# Side-chain swaps in a minibinder against a DUF306 domain-containing protein

A proline lies on the strands that form this binding site, among valines, small polar residues and lysines. The target is a DUF306 domain-containing protein from Alphaproteobacteria, and the binder is a 94-residue minibinder that meets it with two helices and nearby loops. All structures and binding outcomes here are computed from a model of the interface, not measured.

Target sequence: MKSIFFLLIFFTFSLNAKELTFKSTGKLIRNEVTEFPDGGKFISFKHEGGFETNIGKYGRYQCNGSILYNKQSALENMFFACRNIDQNGDIFISMGKRKKGSDLDRAVGQTNIIDAEGFWKNYIGYKCTYSVVYVEEIVFSPVKCKN

Starting binder: SSSSFDFSDDYTVDELIEDIEDAIELVQDSAADGSFSKEVAINILEYLQDVLEEYLESYKDKDGEEDDDKEELEKLLKYVNSLAQKYRDEVEEQ

The two are predicted to dock like this:
Amino acid sequence: MKSIFFLLIFFTFSLNAKELTFKSTGKLIRNEVTEFPDGGKFISFKHEGGFETNIGKYGRYQCNGSILYNKQSALENMFFACRNIDQNGDIFISMGKRKKGSDLDRAVGQTNIIDAEGFWKNYIGYKCTYSVVYVEEIVFSPVKCKN
Amino acid sequence: SSSSFDFSDDYTVDELIEDIEDAIELVQDSAADGSFSKEVAINILEYLQDVLEEYLESYKDKDGEEDDDKEELEKLLKYVNSLAQKYRDEVEEQ
């Protein structure tokens, strides 16, 4: 009985070490537009808010990015980075981009953890999938990351 | 690194399939835990349908050729269609 229990505990610990999830709530706080005479535009945007995780980490985030729309109002490029700081002051940087031919960021997209300090160093290289839901300027974003 | 569904030089069909599978998992988990509604889930799944159909368009000139990547994309599209329809049915019954 005790040996079987030990094996089950060891096995479950190995399986539980694989996935990181976030739930984020934030606000669009900057949305500045440069309009082109041909109908294209460039947008500079900023989000900020809070996050919580399945691993007992929580904190604040701030994202800055840009969007380029062509003259047909189609997304041509999008690029952003987020600085995340947890309750212990440890920082990680996530970065996302979207190129011409896809328009997934308004509903679902991907980021990578590209730099980090402290606790988050073990998460550099993780790939994250996120979704966004807006209520006016407020954004809700579930996220799942894996290595 | 490749982190989007677009046609970059380094973005492969295998990476697209993995990314869409990850997106489906996020959608299912988020609908189940209440992070968003089934209507939001349907909208995202329909967007994934559009992505898959766009990629499959590049295989139009290869009709009748055996291609493991094309077959995987077609299976994934069928699954996304079925899941979206399941959620639509559930919304209509509420």
């Amino acid at each position: 009985m005790k040996s079987i229990f030990f094996l089950l505990i060891f096995f479950t610990f190995s399986l539980n070490a694989k996935e990181l999830t976030f739930k984020s709530t934030g606000k669009l706080i900057r949305n500045e537009v440069t309009e082109f005479p041909d109908g294209g535009k460039f947008i500079s945007f900023k989000h900020e808010g809070g996050f919580e995780t399945n691993i007992g980490k929580y904190g604040r985030y701030q994202c800055n990015g840009s969007i380029l729309y062509n003259k047909q109002s189609a997304l041509e490029n999008m690029f952003f980075a987020c600085r995340n700081i947890d309750q212990n002051g440890d920082i990680f940087i996530s970065m996302g981009k979207r190129k011409k031919g896809s328009d997934l960021d308004r509903a679902v997209g991907q980021t990578n953890i590209i730099d980090a300090e402290g606790f988050w160093k073990n998460y550099i290289g993780y790939k994250c999938t996120y979704s966004v839901v807006y209520v006016e300027e407020i954004v809700f974003s579930p996220v799942k990351c894996k290595n | 690194s490749s982190s989007s569904f677009d046609f970059s030089d380094d973005y492969t069909v295998d990476e697209l399939i993995e990314d869409i599978e990850d997106a489906i998992e996020l959608v299912q988990d988020s609908a189940a835990d209440g992070s968003f509604s089934k209507e939001v889930a349907i909208n995202i799944l329909e967007y994934l349908q559009d992505v898959l159909e766009e990629y499959l368009e590049s295989y139009k000139d290869k009709d009748g050729e055996e291609d493991d990547d094309k077959e995987e994309l077609e299976k994934l599209l069928k699954y996304v269609n079925s899941l979206a329809q399941k959620y639509r049915d559930e919304v209509e019954e509420q």

Initially, the binder's Leu26, Ser30, Ser35 and Phe36 surround that proline, target Pro142. Acidic residues on binder helix 1 pair with target lysines, while helix 2 touches target Leu104, Val108 and Val133.

## Phe5Asp/Ala23Gly/Ser35Tyr

In our computational screen, these swaps are predicted to strengthen binding. In the binder's interhelical loop, Tyr35 keeps serine's contact with target Pro142 and also reaches Lys23. Gly23 on helix 1 loosens contact with target Val108, and loop residue Asp5 has no steady partner.

The pose shifts, bringing binder Phe36 against target Ser131 and binder Leu48 against target Val108, while some other packing is lost. The broader ring may help, but no swap is isolated. This variant becomes the current lead.

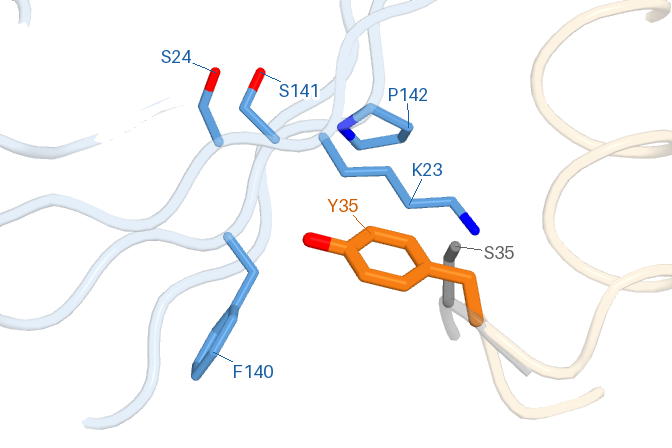
Ser35Tyr near target Lys23 and Pro142, with the old side chain gray, the new one orange and target residues blue. The close-ups each come from a single predicted structure, whose polar contacts are dashed; some don't hold up in repeat predictions, and the text doesn't count them.

## Tyr11Leu/Asp50Leu

It would seem that this pair leaves predicted affinity lower. Binder loop position 11 rests against target Lys99 with either side chain, and position 50 on helix 2 has no steady partner before or after. The contacts do not explain the loss, and the lead stands.

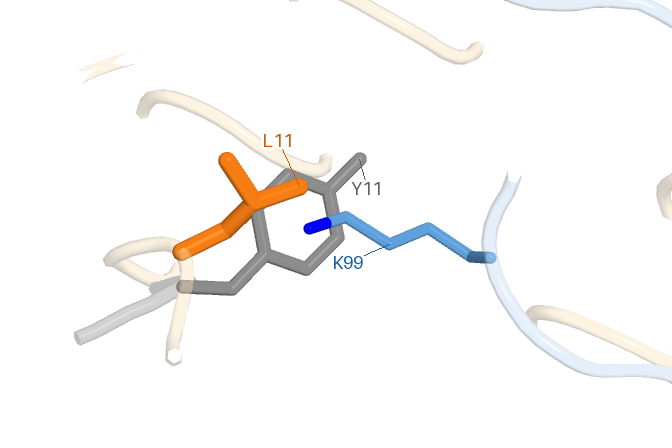
Tyr11Leu beside target Lys99.

## Asp19Thr/Tyr35Ile/Ile44Thr

Following these swaps, the binder is expected to bind far more weakly. Thr19 on helix 1 gives up aspartate's salt bridge to target Lys127, and Ile35 retains target Lys23 but loses Pro142. On helix 2, Thr44 only grazes the target, as isoleucine did. Lost charge pairing and a hydroxyl near valines could both contribute. The swaps are dropped.

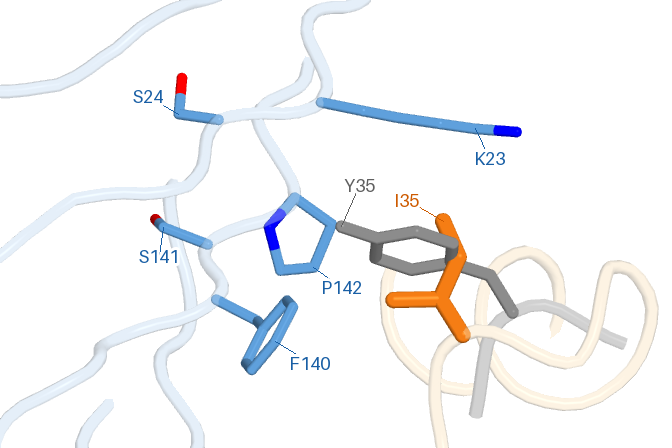
Tyr35Ile with target Lys23, Phe140 and Pro142.

## Ile44Leu/Lys62Arg

The screen predicts that this pair strengthens binding. Binder Leu44 settles against target Val108, Ser131 and Val133, which isoleucine merely brushed, and binder Leu26 gains contact with target Lys144. Binder loop position 62 makes no steady contact either way, so the likelier cause is leucine, whose branch lies farther from the backbone and may fit this patch better. Both swaps enter the current lead.

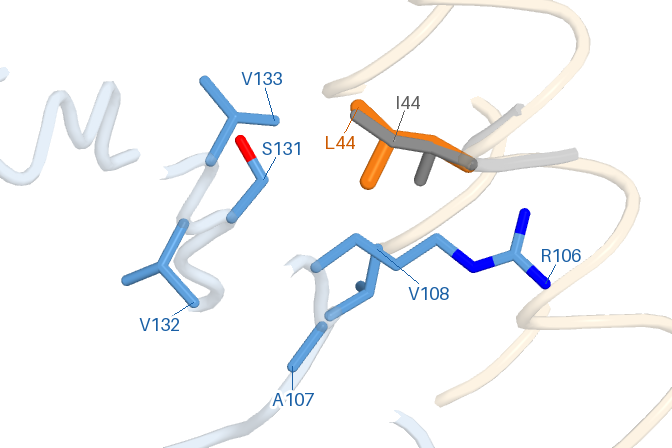
Ile44Leu with target Val108, Ser131 and Val133.

## Asp6Ser/Ser30Leu

These swaps appear to leave computed affinity about where it was. Binder loop residue 6 loses its salt bridge to target Lys100. On helix 1, Leu30 presses against target Pro142, but neighbouring Leu26 loses target Pro142, Val143 and Lys144, suggesting that packing is simply traded. Neither swap is kept.

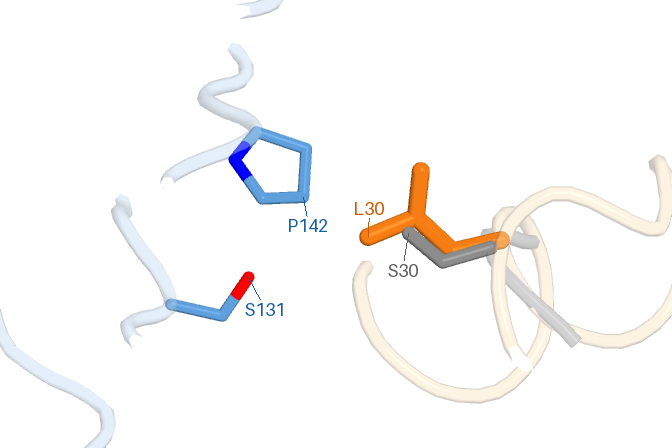
Ser30Leu beside target Ser131 and Pro142.

## Ser30Leu/Phe36Tyr

With this pair, the binder is modelled to bind about as strongly as the lead. Binder Leu30 again meets target Pro142 while binder Leu26 loses the same contacts. Tyr36 preserves the loop's aromatic packing and adds a hydrogen bond to target Ser131, without a net gain for the variant. The lead is unchanged.

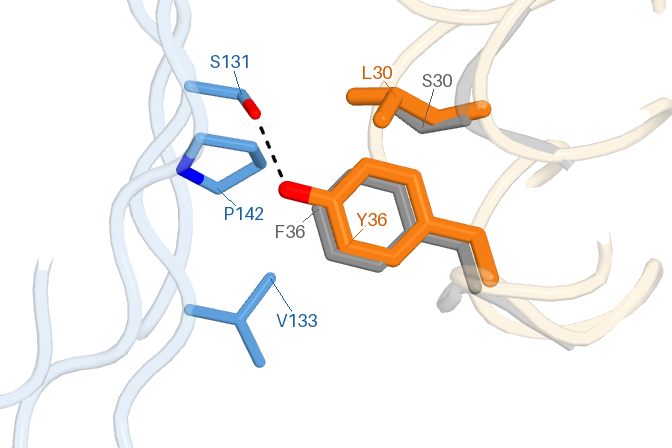
Phe36Tyr and Ser30Leu with target Ser131, Val133 and Pro142.

## Ile20Val/Phe36Tyr/Asn43Asp

In the screen, these swaps are predicted to leave binding essentially unchanged. Asp43 on helix 2 forms a salt bridge with target Arg106 in place of a backbone hydrogen bond, but binder Asp50 loses its bridge to that arginine, so the effects may cancel. Binder Tyr36 again bonds to target Ser131, and position 20 on helix 1 stays out of steady contact. None is carried forward.

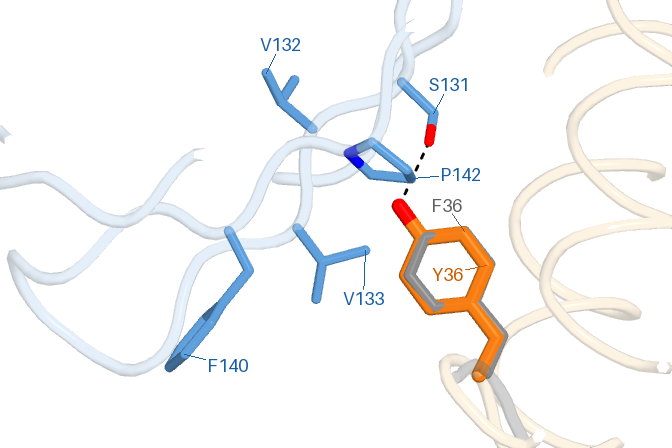
Phe36Tyr among target Ser131, Val133, Phe140 and Pro142.

## Gly23Asn/Leu26Gln/Leu44Tyr

It would seem that this combination leaves predicted affinity far lower. The binder cannot be placed reliably, so its new contacts are unknown. In the lead, Leu26 spans target residues 129–131 and 142–144, while Gly23 and Leu44 face target Val108. Polarity at the first position or crowding at the other two could disrupt the fit. The lead stands.

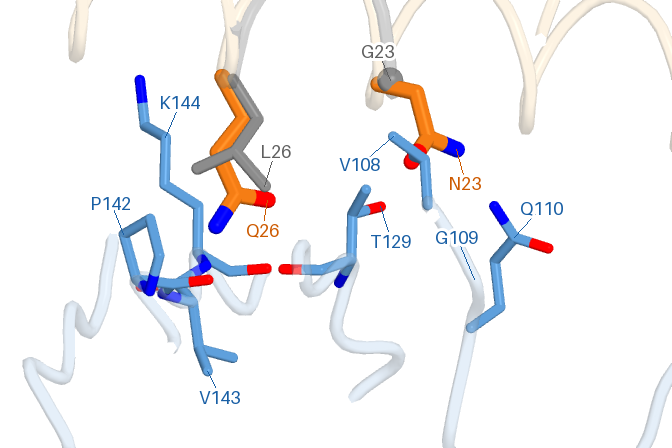
Leu26Gln and Gly23Asn, laid onto the lead's pose, near target Val108, Thr129 and Pro142.

## Glu46Arg/Tyr47Asn

Following these helix 2 swaps, the binder is predicted to bind more weakly. Its Tyr47 hydrogen-bonds to target Arg98 and lies against Gly101, Arg106, Ala107 and Val108; the shorter asparagine retains only Ala107. Binder Arg46 has no steady partner, and binder Asn43 and Asp50 lose their bonds to target Arg106. Both the missing ring and repulsion between arginines are plausible causes. The pair is dropped.

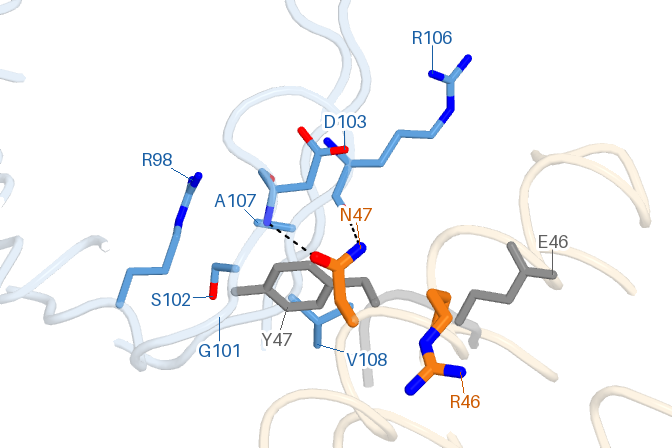
Tyr47Asn and Glu46Arg with target Arg98, Arg106 and Ala107.

## Tyr35Ile/Lys60Glu

This pair seems to leave modelled affinity about level. Binder Ile35 touches target Lys23 and Pro142 as tyrosine does, and binder loop position 60 has no steady contact either way. An aromatic ring thus appears unnecessary at 35, which points to Asp19Thr or Ile44Thr in the earlier large loss. The lead keeps Tyr35 and Lys60.

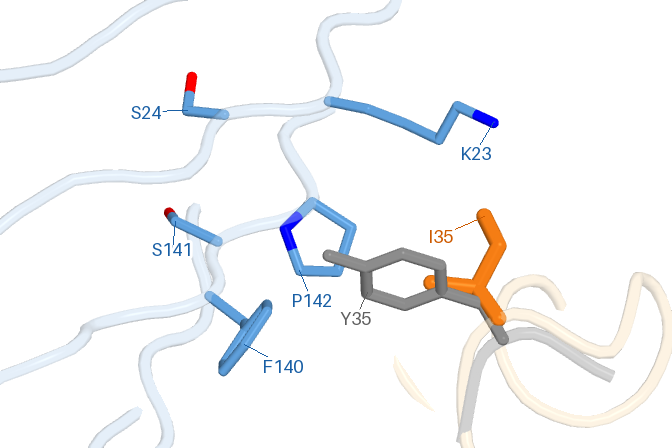
Tyr35Ile beside target Lys23 and Pro142.

## Tyr35Ile/Asn43Lys/Glu46Ser

After these swaps, the binder is expected to bind about as strongly as before. Its Lys43 keeps the backbone hydrogen bond to target Arg106 and adds a salt bridge to Asp105, while its Ser46 hydrogen-bonds to that arginine. Binder Ile35 retains tyrosine's partners, but Phe36 loses target Ser131. The new polar bonds may barely repay the cost of shedding water. The lead is retained.

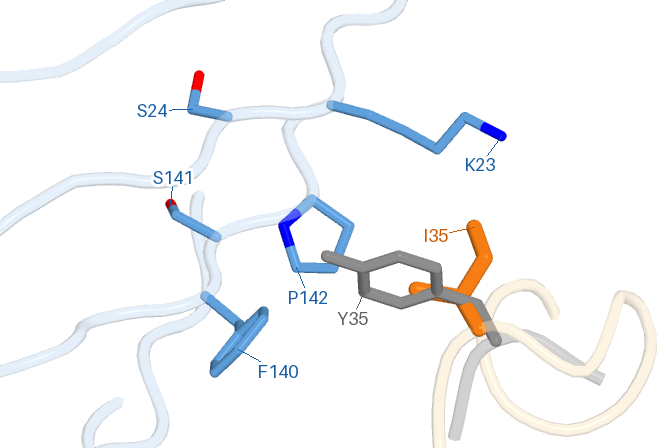
Tyr35Ile near target Lys23, Ser24 and Pro142.

## Asp29Tyr/Ser30Lys/Tyr47Gln

Our screen predicts that these swaps greatly weaken binding. On helix 1, Tyr29 forfeits the salt bridge to target Lys144, and Lys30 meets target Pro142 as binder Leu26 loses target Val143 and Lys144. Binder Gln47 only skims the surface and lacks tyrosine's bond to target Arg98. Losses on both helices probably add up, and the variant is discarded.

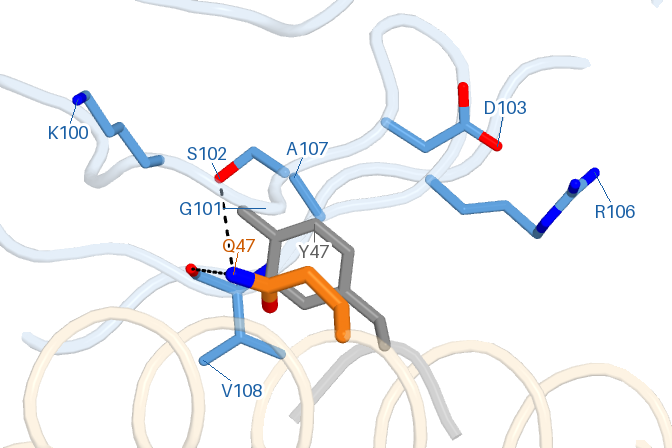
Tyr47Gln with target Gly101, Arg106, Ala107 and Val108.

## Glu18Phe/Phe36Ser/Leu44Val

This set would seem to leave computed affinity lower. Binder Ser36 loses all of phenylalanine's packing, and Val44 keeps only target Ser131. Phe18 on helix 1 loses glutamate's faint contacts with target Lys127 and Lys146. Reduced nonpolar coverage of the strands is the likely cost. The lead stands.

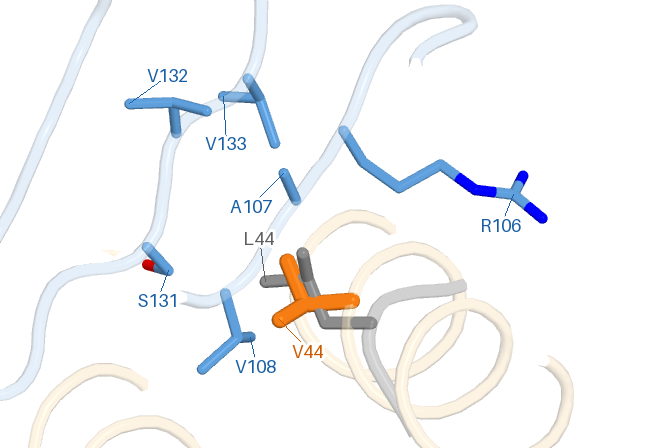
Leu44Val with target Val108, Ser131 and Val133.

## Asp22Glu/Leu48Asn

Following this pair, the binder is modelled to bind more weakly. Glu22 on helix 1 preserves contact with target Thr129 and the salt bridge to Lys146. On helix 2, Asn48 scarcely reaches target Val108, where leucine sat firmly. An amide facing valine seems the likelier liability, though it is not tested alone. Neither swap is kept.

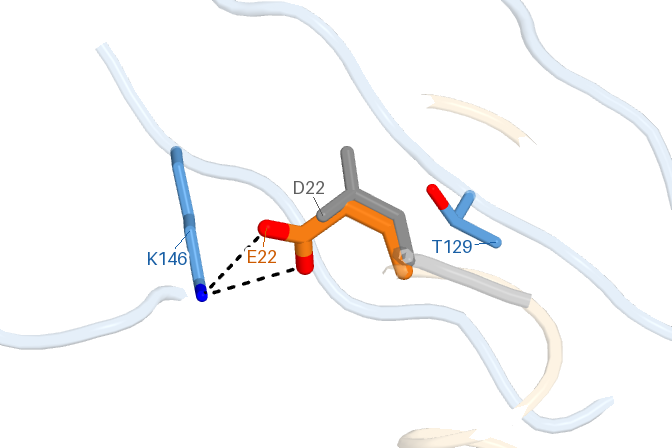
Asp22Glu beside target Thr129 and Lys146.

## Glu18Asp/Ser30Arg

In the screen, this pair is predicted to leave binding much the same. Binder Asp18 gives up only faint lysine contacts. Binder Arg30 reaches target Pro142, but binder Leu26 again loses target Val143 and Lys144, apparently another exchange of packing. The lead is unchanged.

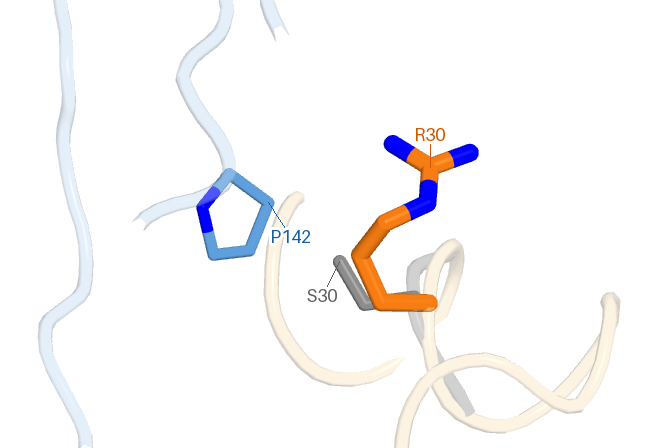
Ser30Arg beside target Pro142.

## The resulting design and what the target wants

The best design carries Phe5Asp/Ala23Gly/Ser35Tyr/Ile44Leu/Lys62Arg. It is predicted to bind far better than the starting binder, with a confidently modelled interface.

Final binder: SSSSDDFSDDYTVDELIEDIEDGIELVQDSAADGYFSKEVAINLLEYLQDVLEEYLESYKDRDGEEDDDKEELEKLLKYVNSLAQKYRDEVEEQ

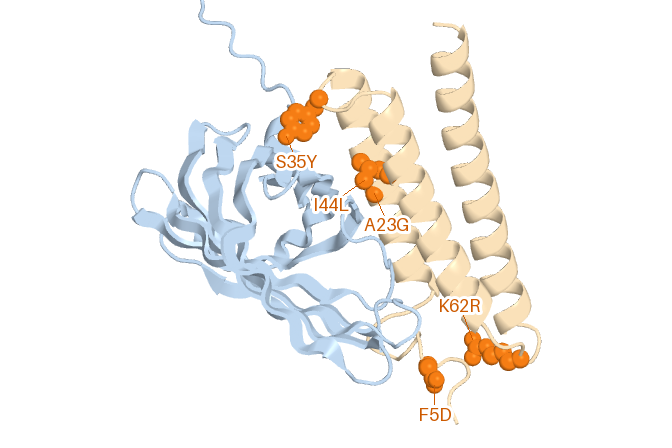
The whole final complex, with the target pale blue, the binder pale orange and side chains that differ from the start as orange spheres.

The predictions favor a nonpolar binder core across the target's strands: Leu26 and an aromatic residue at 36 around target Pro142, with leucines at 44 and 48 over target Val108. Tyrosine or isoleucine serves at binder position 35, and the best design has glycine at 23. Around this core, they favor binder Tyr47 reaching target Arg98, and acids at binder positions 19, 22 and 29 facing target Lys127, Lys146 and Lys144, respectively.

They disfavor shrinking the binder's core residues or replacing them with polar ones, removing the ring at 47, and possibly neutralizing the acids at 19 and 29. Larger residues at 30 and extra polar bonds from 36, 43 or 46 bring no evident predicted gain. Because every variant combines swaps, these preferences for individual positions remain inferences.